# Fitting a minibinder to a DUF2294 family protein

The surface covered on this target, a DUF2294 family protein from Paenibacillaceae, is mostly helical, with leucines, isoleucines and valines interspersed with charged side chains and a few loop residues. An 81-residue minibinder lies across it using its first and third helices.

Target sequence: MPMTPGKFKQEVLKHYNDINKKIFNTGVKRQDLEWVGNKLLFISINARLPLLKILDEHDPEVITRVHKVLHDRVKEELKEMLESIFDLRVAAILKDYDVMTEYSGTIVILERDVQEYLKDTPEL

Starting binder: QNDYDFDALYSALSFFQSLIDSVENESDKEELQEMYEKLAKMLEELEAASSSGSSSEAERLYPAFIRFALRLIEAALEKLQ

Predicted structure:
Amino acid sequence: MPMTPGKFKQEVLKHYNDINKKIFNTGVKRQDLEWVGNKLLFISINARLPLLKILDEHDPEVITRVHKVLHDRVKEELKEMLESIFDLRVAAILKDYDVMTEYSGTIVILERDVQEYLKDTPEL
Amino acid sequence: QNDYDFDALYSALSFFQSLIDSVENESDKEELQEMYEKLAKMLEELEAASSSGSSSEAERLYPAFIRFALRLIEAALEKLQ
């Protein structure tokens, strides 16, 4: 897929938002993607569903476990998307979420530098 | 204060579906799906009571919905382990 760095960023973020909509039934706010070497850095604001906030007040341990499961699923879908749509090779994904500020941070570690993948992408 | 955010509550049901989709065992998925359908029906009943001005019925239904939502989540997490 022939993409400039700007187009690549735009298209990846579009799919990233779709994954969050699928799993959390809401998109992300103020999403951003940067990269350094072989690492993609996703930063976004992911509002919590109101029901999850309410349930957290009743049983915070259960909700903590829920977030772990959902974050693992986001990592799985993000890897599948990056590999199947953008032909990247993902070595690892690290993800964390700050409940108080609702910031989400995700680091995707690739097998090669991002720029090497972009040079290999056909412009056709 | 006397209103429930039904748009937010209905949108949260997709989250429960996503949690159920993470369970690998098909029999367990079917069990959780039945619970999900009951939870969704409880939300519809709560909305009907709230819309018709039956505030005492809504006040009774809301805690039941919350307790059932927690039970669904706990059941799903047990089946993921």

Every structure here, like every gain, loss or unchanged result, is a computational estimate and not a measurement. Each step alters the parent, meaning the best design so far, and substitutions are always in the binder.

## Helix 1 and the target's loops

What does F to L at position 15, in helix 1, do? Predicted binding stays about the same, so the parent is kept. The leucine packs against target L49 and L70, as the phenylalanine does, and adds L52, while binder S18 gains a hydrogen bond to the backbone of target I23. Either hydrophobic side chain seems to serve in this design.

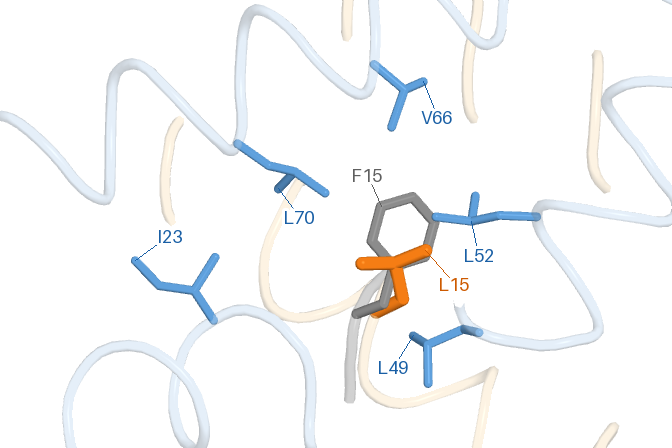
F to L at position 15, with the old side chain gray, the new one orange, and target I23, L49, L52, V66 and L70 blue. Only one of the repeated predictions is pictured each time, with dashes for its possible hydrogen bonds; some don't hold up in repeat predictions, and the text doesn't count them.

How does helix 1 take A to S at position 12, F to I at position 16 and S to N at position 22? The modelled interface is essentially as good as before, and the parent stands. Positions 12 and 16 both still rest on target L51. Binder N22 trades a faint contact with target R73 for a hydrogen bond to the backbone of target K22, but the set brings no net gain.

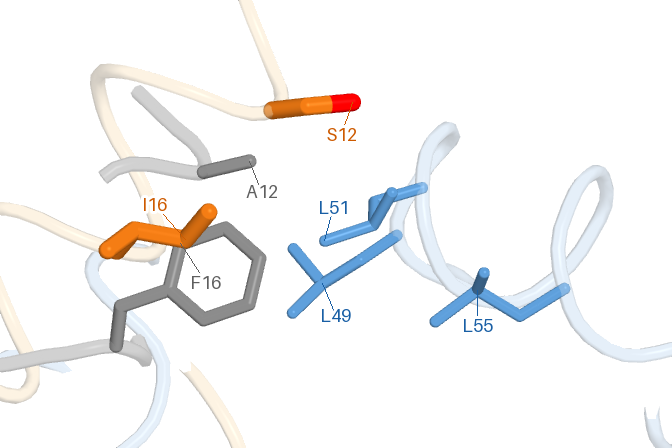
A to S at position 12 and F to I at position 16, with target L49, L51 and L55.

What about A to K at position 8, early in that helix? Affinity is expected to hold steady, and the substitution is not adopted. Both residues lie against target P50, and the added charge finds no partner.

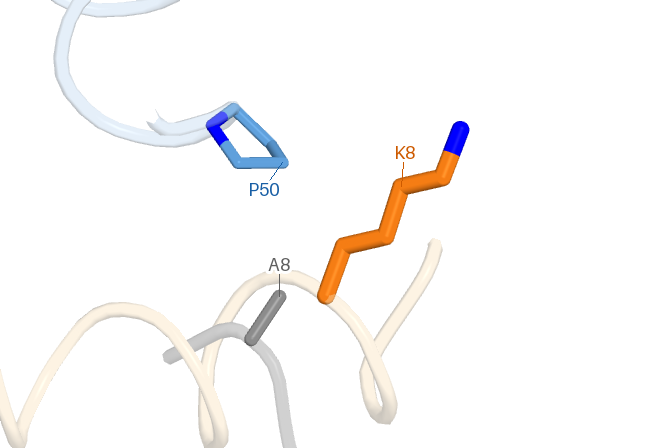
A to K at position 8, beside target P50.

What follows from L to R at position 19, farther along? This is predicted to weaken binding. The leucine only grazes target R73, and the arginine variant cannot be placed reliably, so its contacts offer no explanation.

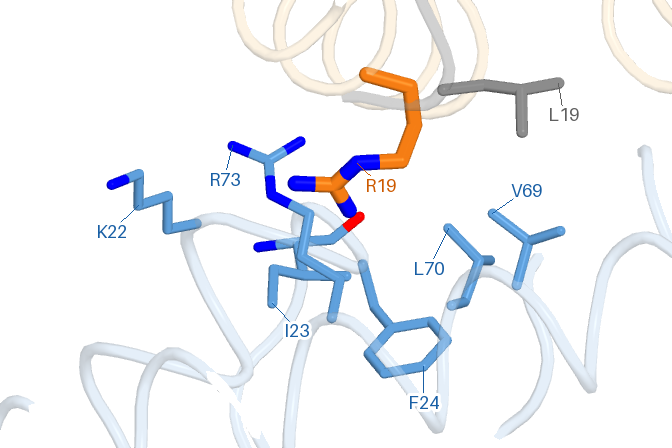
L to R at position 19, with the variant laid onto the parent's pose near target I23, F24, L70 and R73.

## Helix 3 and the target's valines

How does L to V at position 77, late in helix 3, fare? It is predicted to strengthen binding greatly, and the variant becomes the parent. Where leucine meets target V66, valine meets both V66 and V69. Elsewhere, binder F15 gains target F24, and binder L80 gains target R73. The shorter side chain may let both helices settle more snugly.

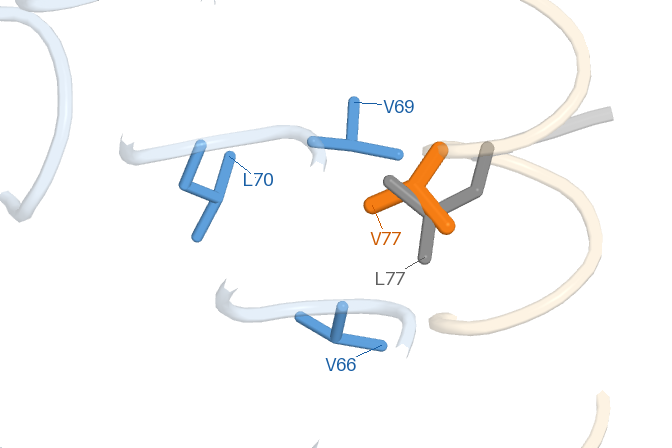
L to V at position 77, with the old binder laid onto the new pose by target V66, V69 and L70.

## Around target N25, L49 and P50

What happens in helix 1 with A to D at position 8, S to E at position 11 and S to D at position 14? Together they are expected to enhance affinity, and all three join V77 in the parent. Binder D8 stays on target P50, while E11 packs against target L49, where the serine only brushed target N25. Position 14 gives up its hydrogen bond to N25. The longer glutamate may supply useful packing, but no substitution can be credited alone.

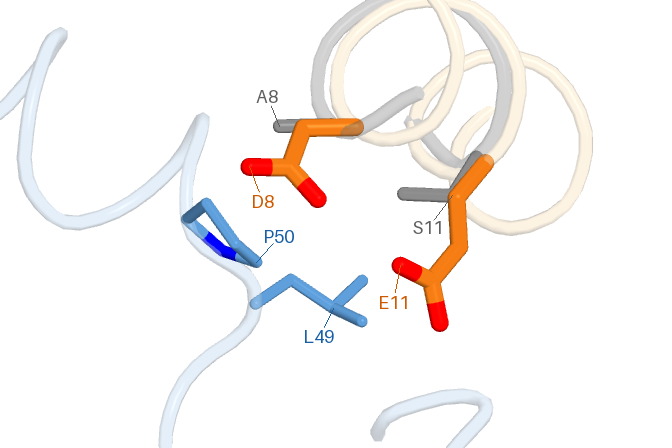
A to D at position 8 and S to E at position 11, with target L49 and P50.

How does this parent respond to F to L at position 15, S to N at position 18 and E to R at position 59? The modelled interface deteriorates. Here binder F15 touches target F24, N25, L49, L52 and L70, and leucine lets go of N25 and L70. A new hydrogen bond from binder N18 to target N25 does not rescue the set, and position 59, in helix 3, has no lasting contact either way.

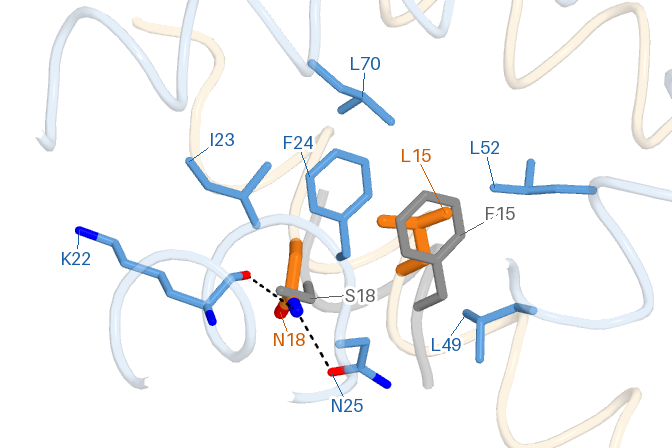
F to L at position 15 and S to N at position 18, with target F24, N25, L49, L52 and L70.

What if F to L at position 15 comes with S to A at position 22 and E to D at position 78? This step is expected to reduce affinity. The leucine again misses target N25 and L70, and position 22 still only skims target R73. Binder D78 forms a salt bridge with target R65, apparently too little to offset the lost packing.

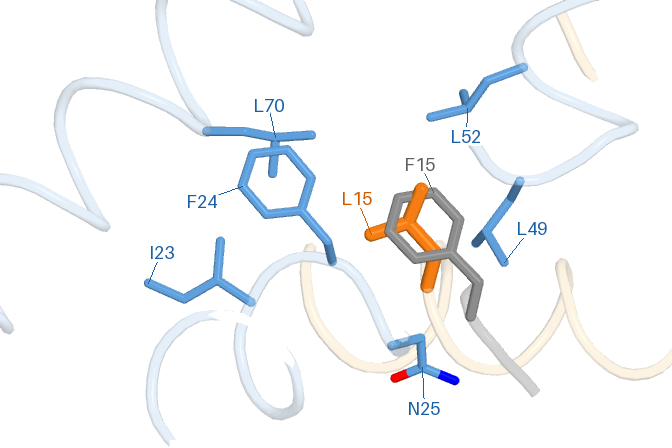
F to L at position 15, among target F24, N25, L49, L52 and L70.

## Helix 3 near target R65

What does a charge reversal, E to R at position 74, bring? Binding is predicted to weaken. The glutamate rests on target V62 and forms a salt bridge with target R65. Arginine keeps V62 and pairs with target D59 and E61, but puts a positive charge near R65, while binder L70 loses target V62. The original pairing seems preferable, even though binder E78 now bridges to R65.

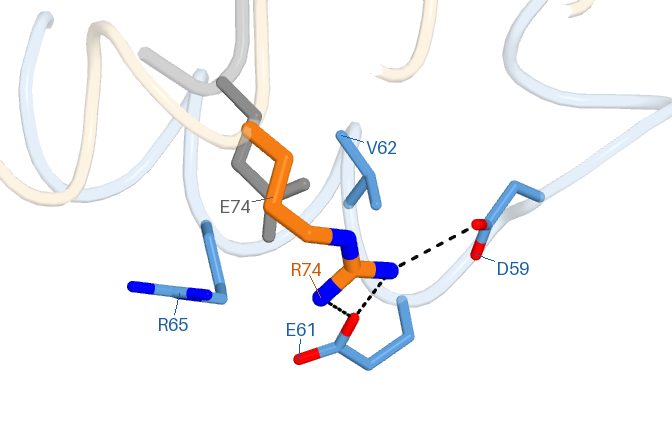
E to R at position 74, with target D59, E61, V62 and R65.

And E to R at position 74 alongside L to M at position 19 and K to S at position 38? Expected affinity falls below the parent's. Binder R74 pairs with target D59 in place of R65, and binder L70 again slips off target V62. Neither binder M19 nor S38, in helix 2, steadily touches the target, so the charge reversal is a plausible cause.

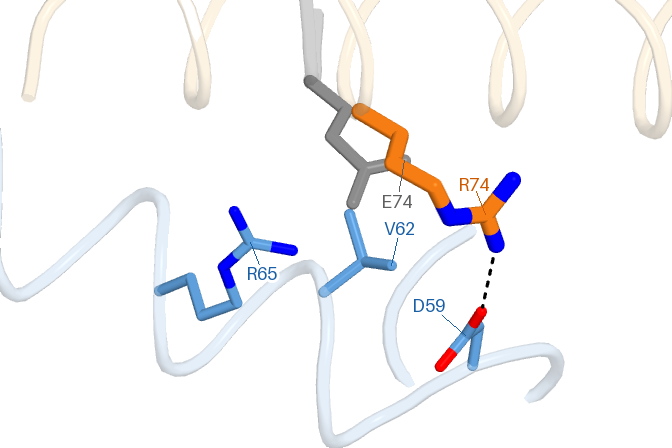
E to R at position 74, with target D59, V62 and R65.

## The hydrophobic face of both helices

What comes of S to A at position 18, A to E at position 69 and V to I at position 77? The modelled interface deteriorates sharply. Binder A18 settles against target N25, and position 69 stays on target L55, now bringing a charge to that leucine. Binder I77 contacts target R65 and V66 but not V69, while binder F15 exchanges target N25 and L52 for L51. Extra bulk at position 77 may disturb the fit, though its share cannot be separated.

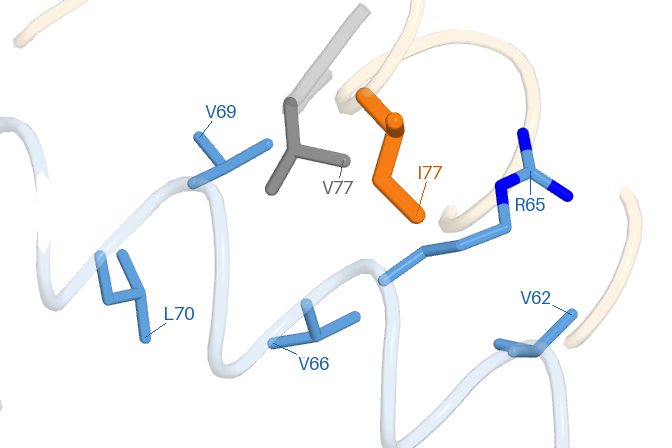
V to I at position 77, with target V62, R65, V66, V69 and L70.

What does F to L at position 15 do by itself in the current parent? It is predicted to weaken binding greatly. The leucine no longer reaches target L70, and binder E11 loses target L49. The same substitution is neutral in the starting design, which suggests that the aromatic ring matters more once its surroundings have changed.

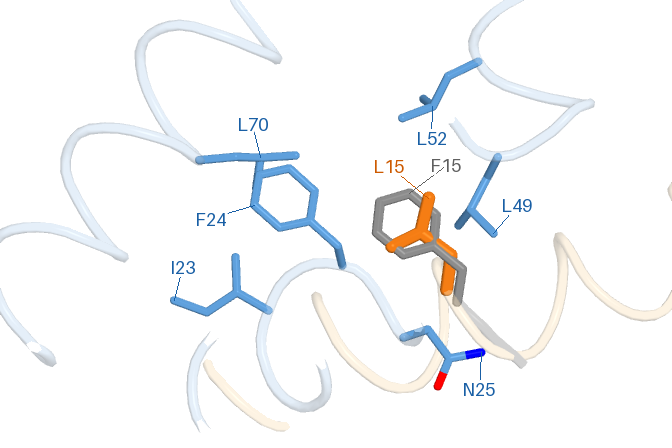
F to L at position 15, with target I23, F24, N25, L49, L52 and L70.

## The start of helix 3

How does E to L at position 57 turn out? Predicted affinity is about level, and the parent is retained. Neither side chain holds a contact with the target, which probably explains why removing the charge matters little.

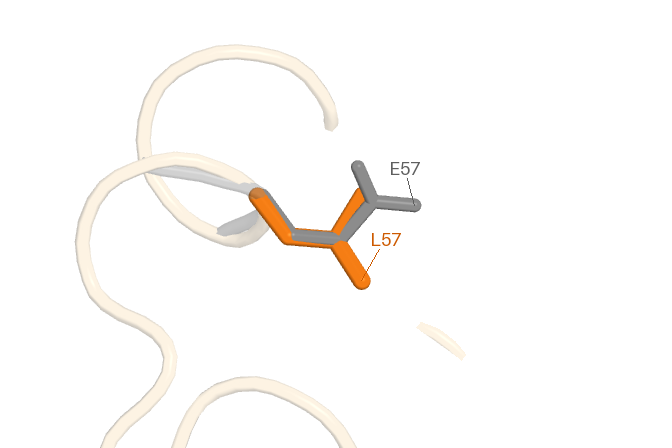
E to L at position 57, with no target residue close enough to draw.

What about S to P at position 55? The modelled interface neither improves nor deteriorates appreciably, leaving the parent in place. Neither residue engages the target, and proline is often tolerated near the beginning of a helix.

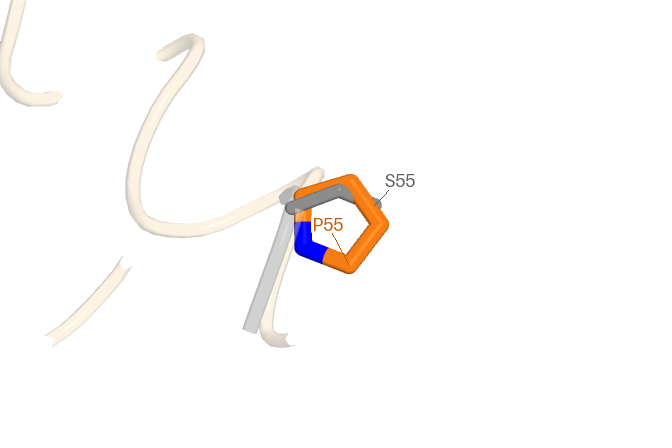
S to P at position 55, with no target residue near enough to show.

## Along the two contact helices

What results from F to N at position 15, L to E at position 19 and E to K at position 74? These are expected to reduce affinity substantially. The binder shifts, and its N15 contacts target N25 and P50, leaving the hydrophobic group of F24, L49, L52 and L70. Binder E19 lands on target L49, and binder K74 lacks the salt bridge to target R65. Lost packing and lost charge pairing may both contribute.

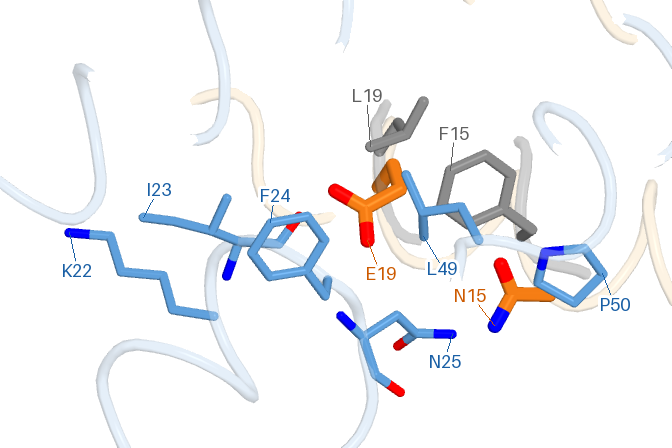
F to N at position 15 and L to E at position 19, with the old binder laid onto the new pose by target F24, N25, L49 and P50.

How does helix 3 take V to W at position 77? Binding is predicted to be far weaker. The valine fits against target V66 and V69, whereas the tryptophan variant has no dependable pose. Crowding is a reasonable guess, since leucine also does much worse than valine here.

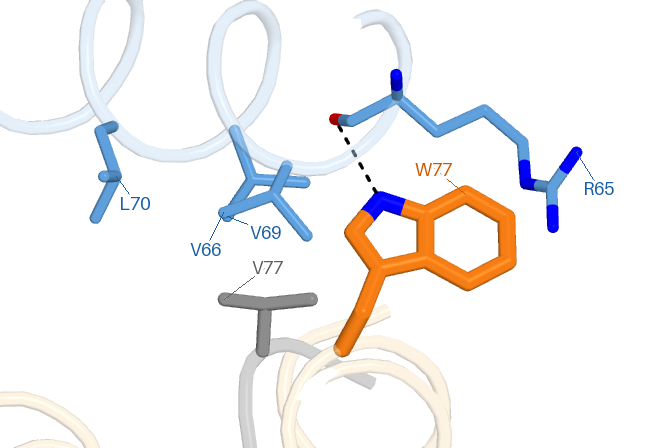
V to W at position 77, with target R65, V66, V69 and L70.

What does the neighboring E to D at position 78 do alone? Expected affinity hardly moves, so the parent remains. The glutamate has no stable target contact, and the aspartate merely brushes target R65.

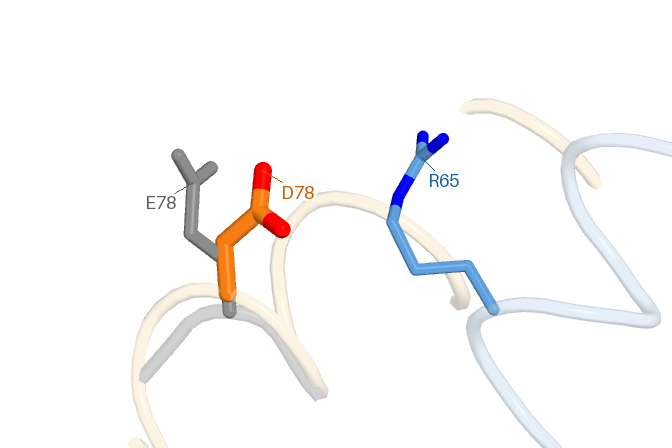
E to D at position 78, beside target R65.

What happens with Y to L at position 62, I to M at position 66 and L to F at position 70, all in helix 3? The modelled interface deteriorates markedly. Position 62 loses a light touch on target I54, and position 66 moves from target L55 and H58 to L51 and I54. Binder F70 keeps the leucine's partners, target L55, D59 and V62. All the new residues are hydrophobic, so shape may be the problem.

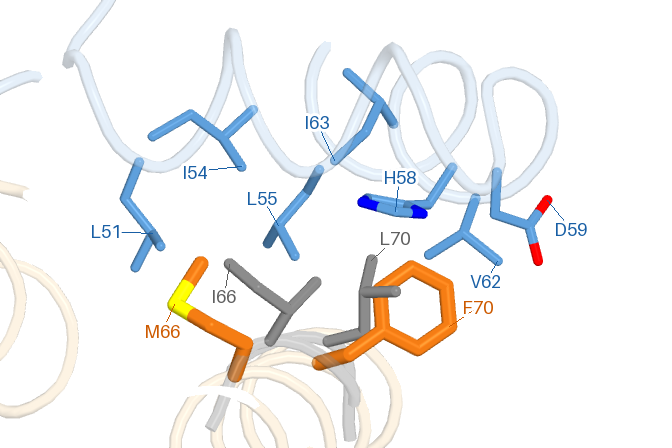
I to M at position 66 and L to F at position 70, with target L51, I54, L55, H58, D59 and V62.

What does D to L at position 8, in helix 1, bring? It is predicted to weaken binding. Both side chains lie on target P50, but with leucine present, binder E11 loses target L49. The aspartate may therefore help indirectly, through the seating of this end of the helix.

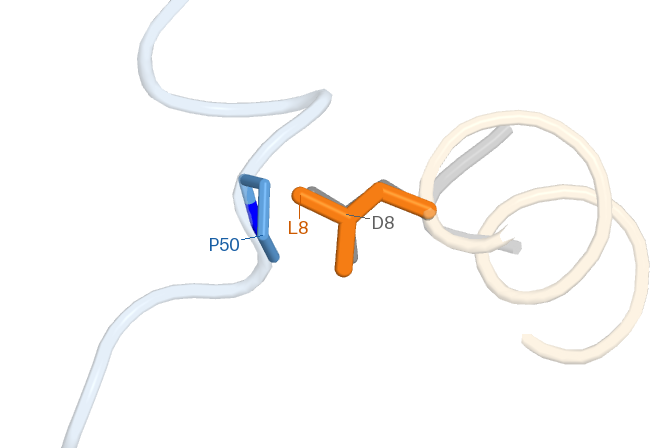
D to L at position 8, beside target P50.

## The interface as a whole

The best design carries D8, E11, D14 and V77. Its interface is modelled with confidence, and it is predicted to bind far better than the starting design.

Final binder: QNDYDFDDLYEALDFFQSLIDSVENESDKEELQEMYEKLAKMLEELEAASSSGSSSEAERLYPAFIRFALRLIEAAVEKLQ

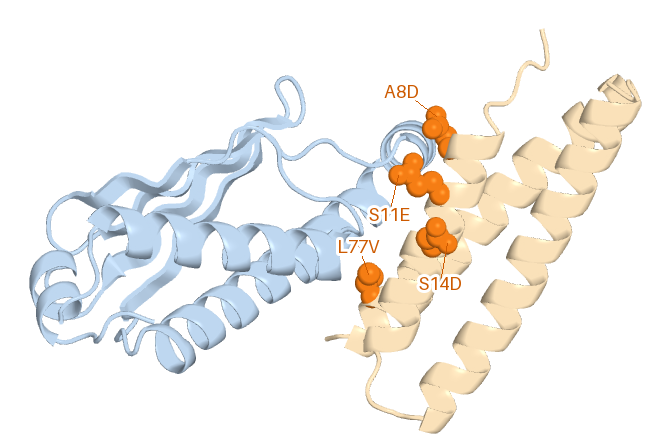
The final complex, with the target pale blue, the binder pale orange, and side chains that differ from the start as orange spheres.

On helix 1, the predictions favor an aromatic F15 spanning target F24, N25, L49, L52 and L70. They also favor acidic residues at positions 8, 11 and 14 as a set, with D8 on target P50 and E11 on target L49. Binder A12 and F16 cover target L51, and tolerate some change in the starting design.

On helix 3, they favor a small, branched valine at position 77 against target V66 and V69, and a glutamate at position 74 facing target R65. Binder I66, A69 and L70 supply aliphatic packing around target L55, while binder I73, L80 and Q81 meet target V66, R73 and V69, respectively.

The predictions argue against bulk at position 77, positive charge at 74 or 19, leucine at 8, a smaller residue at 15 in the final setting, and the joint reshaping of 62, 66 and 70. Substitutions away from the contact surface, at 55 and 57, offer no expected gain.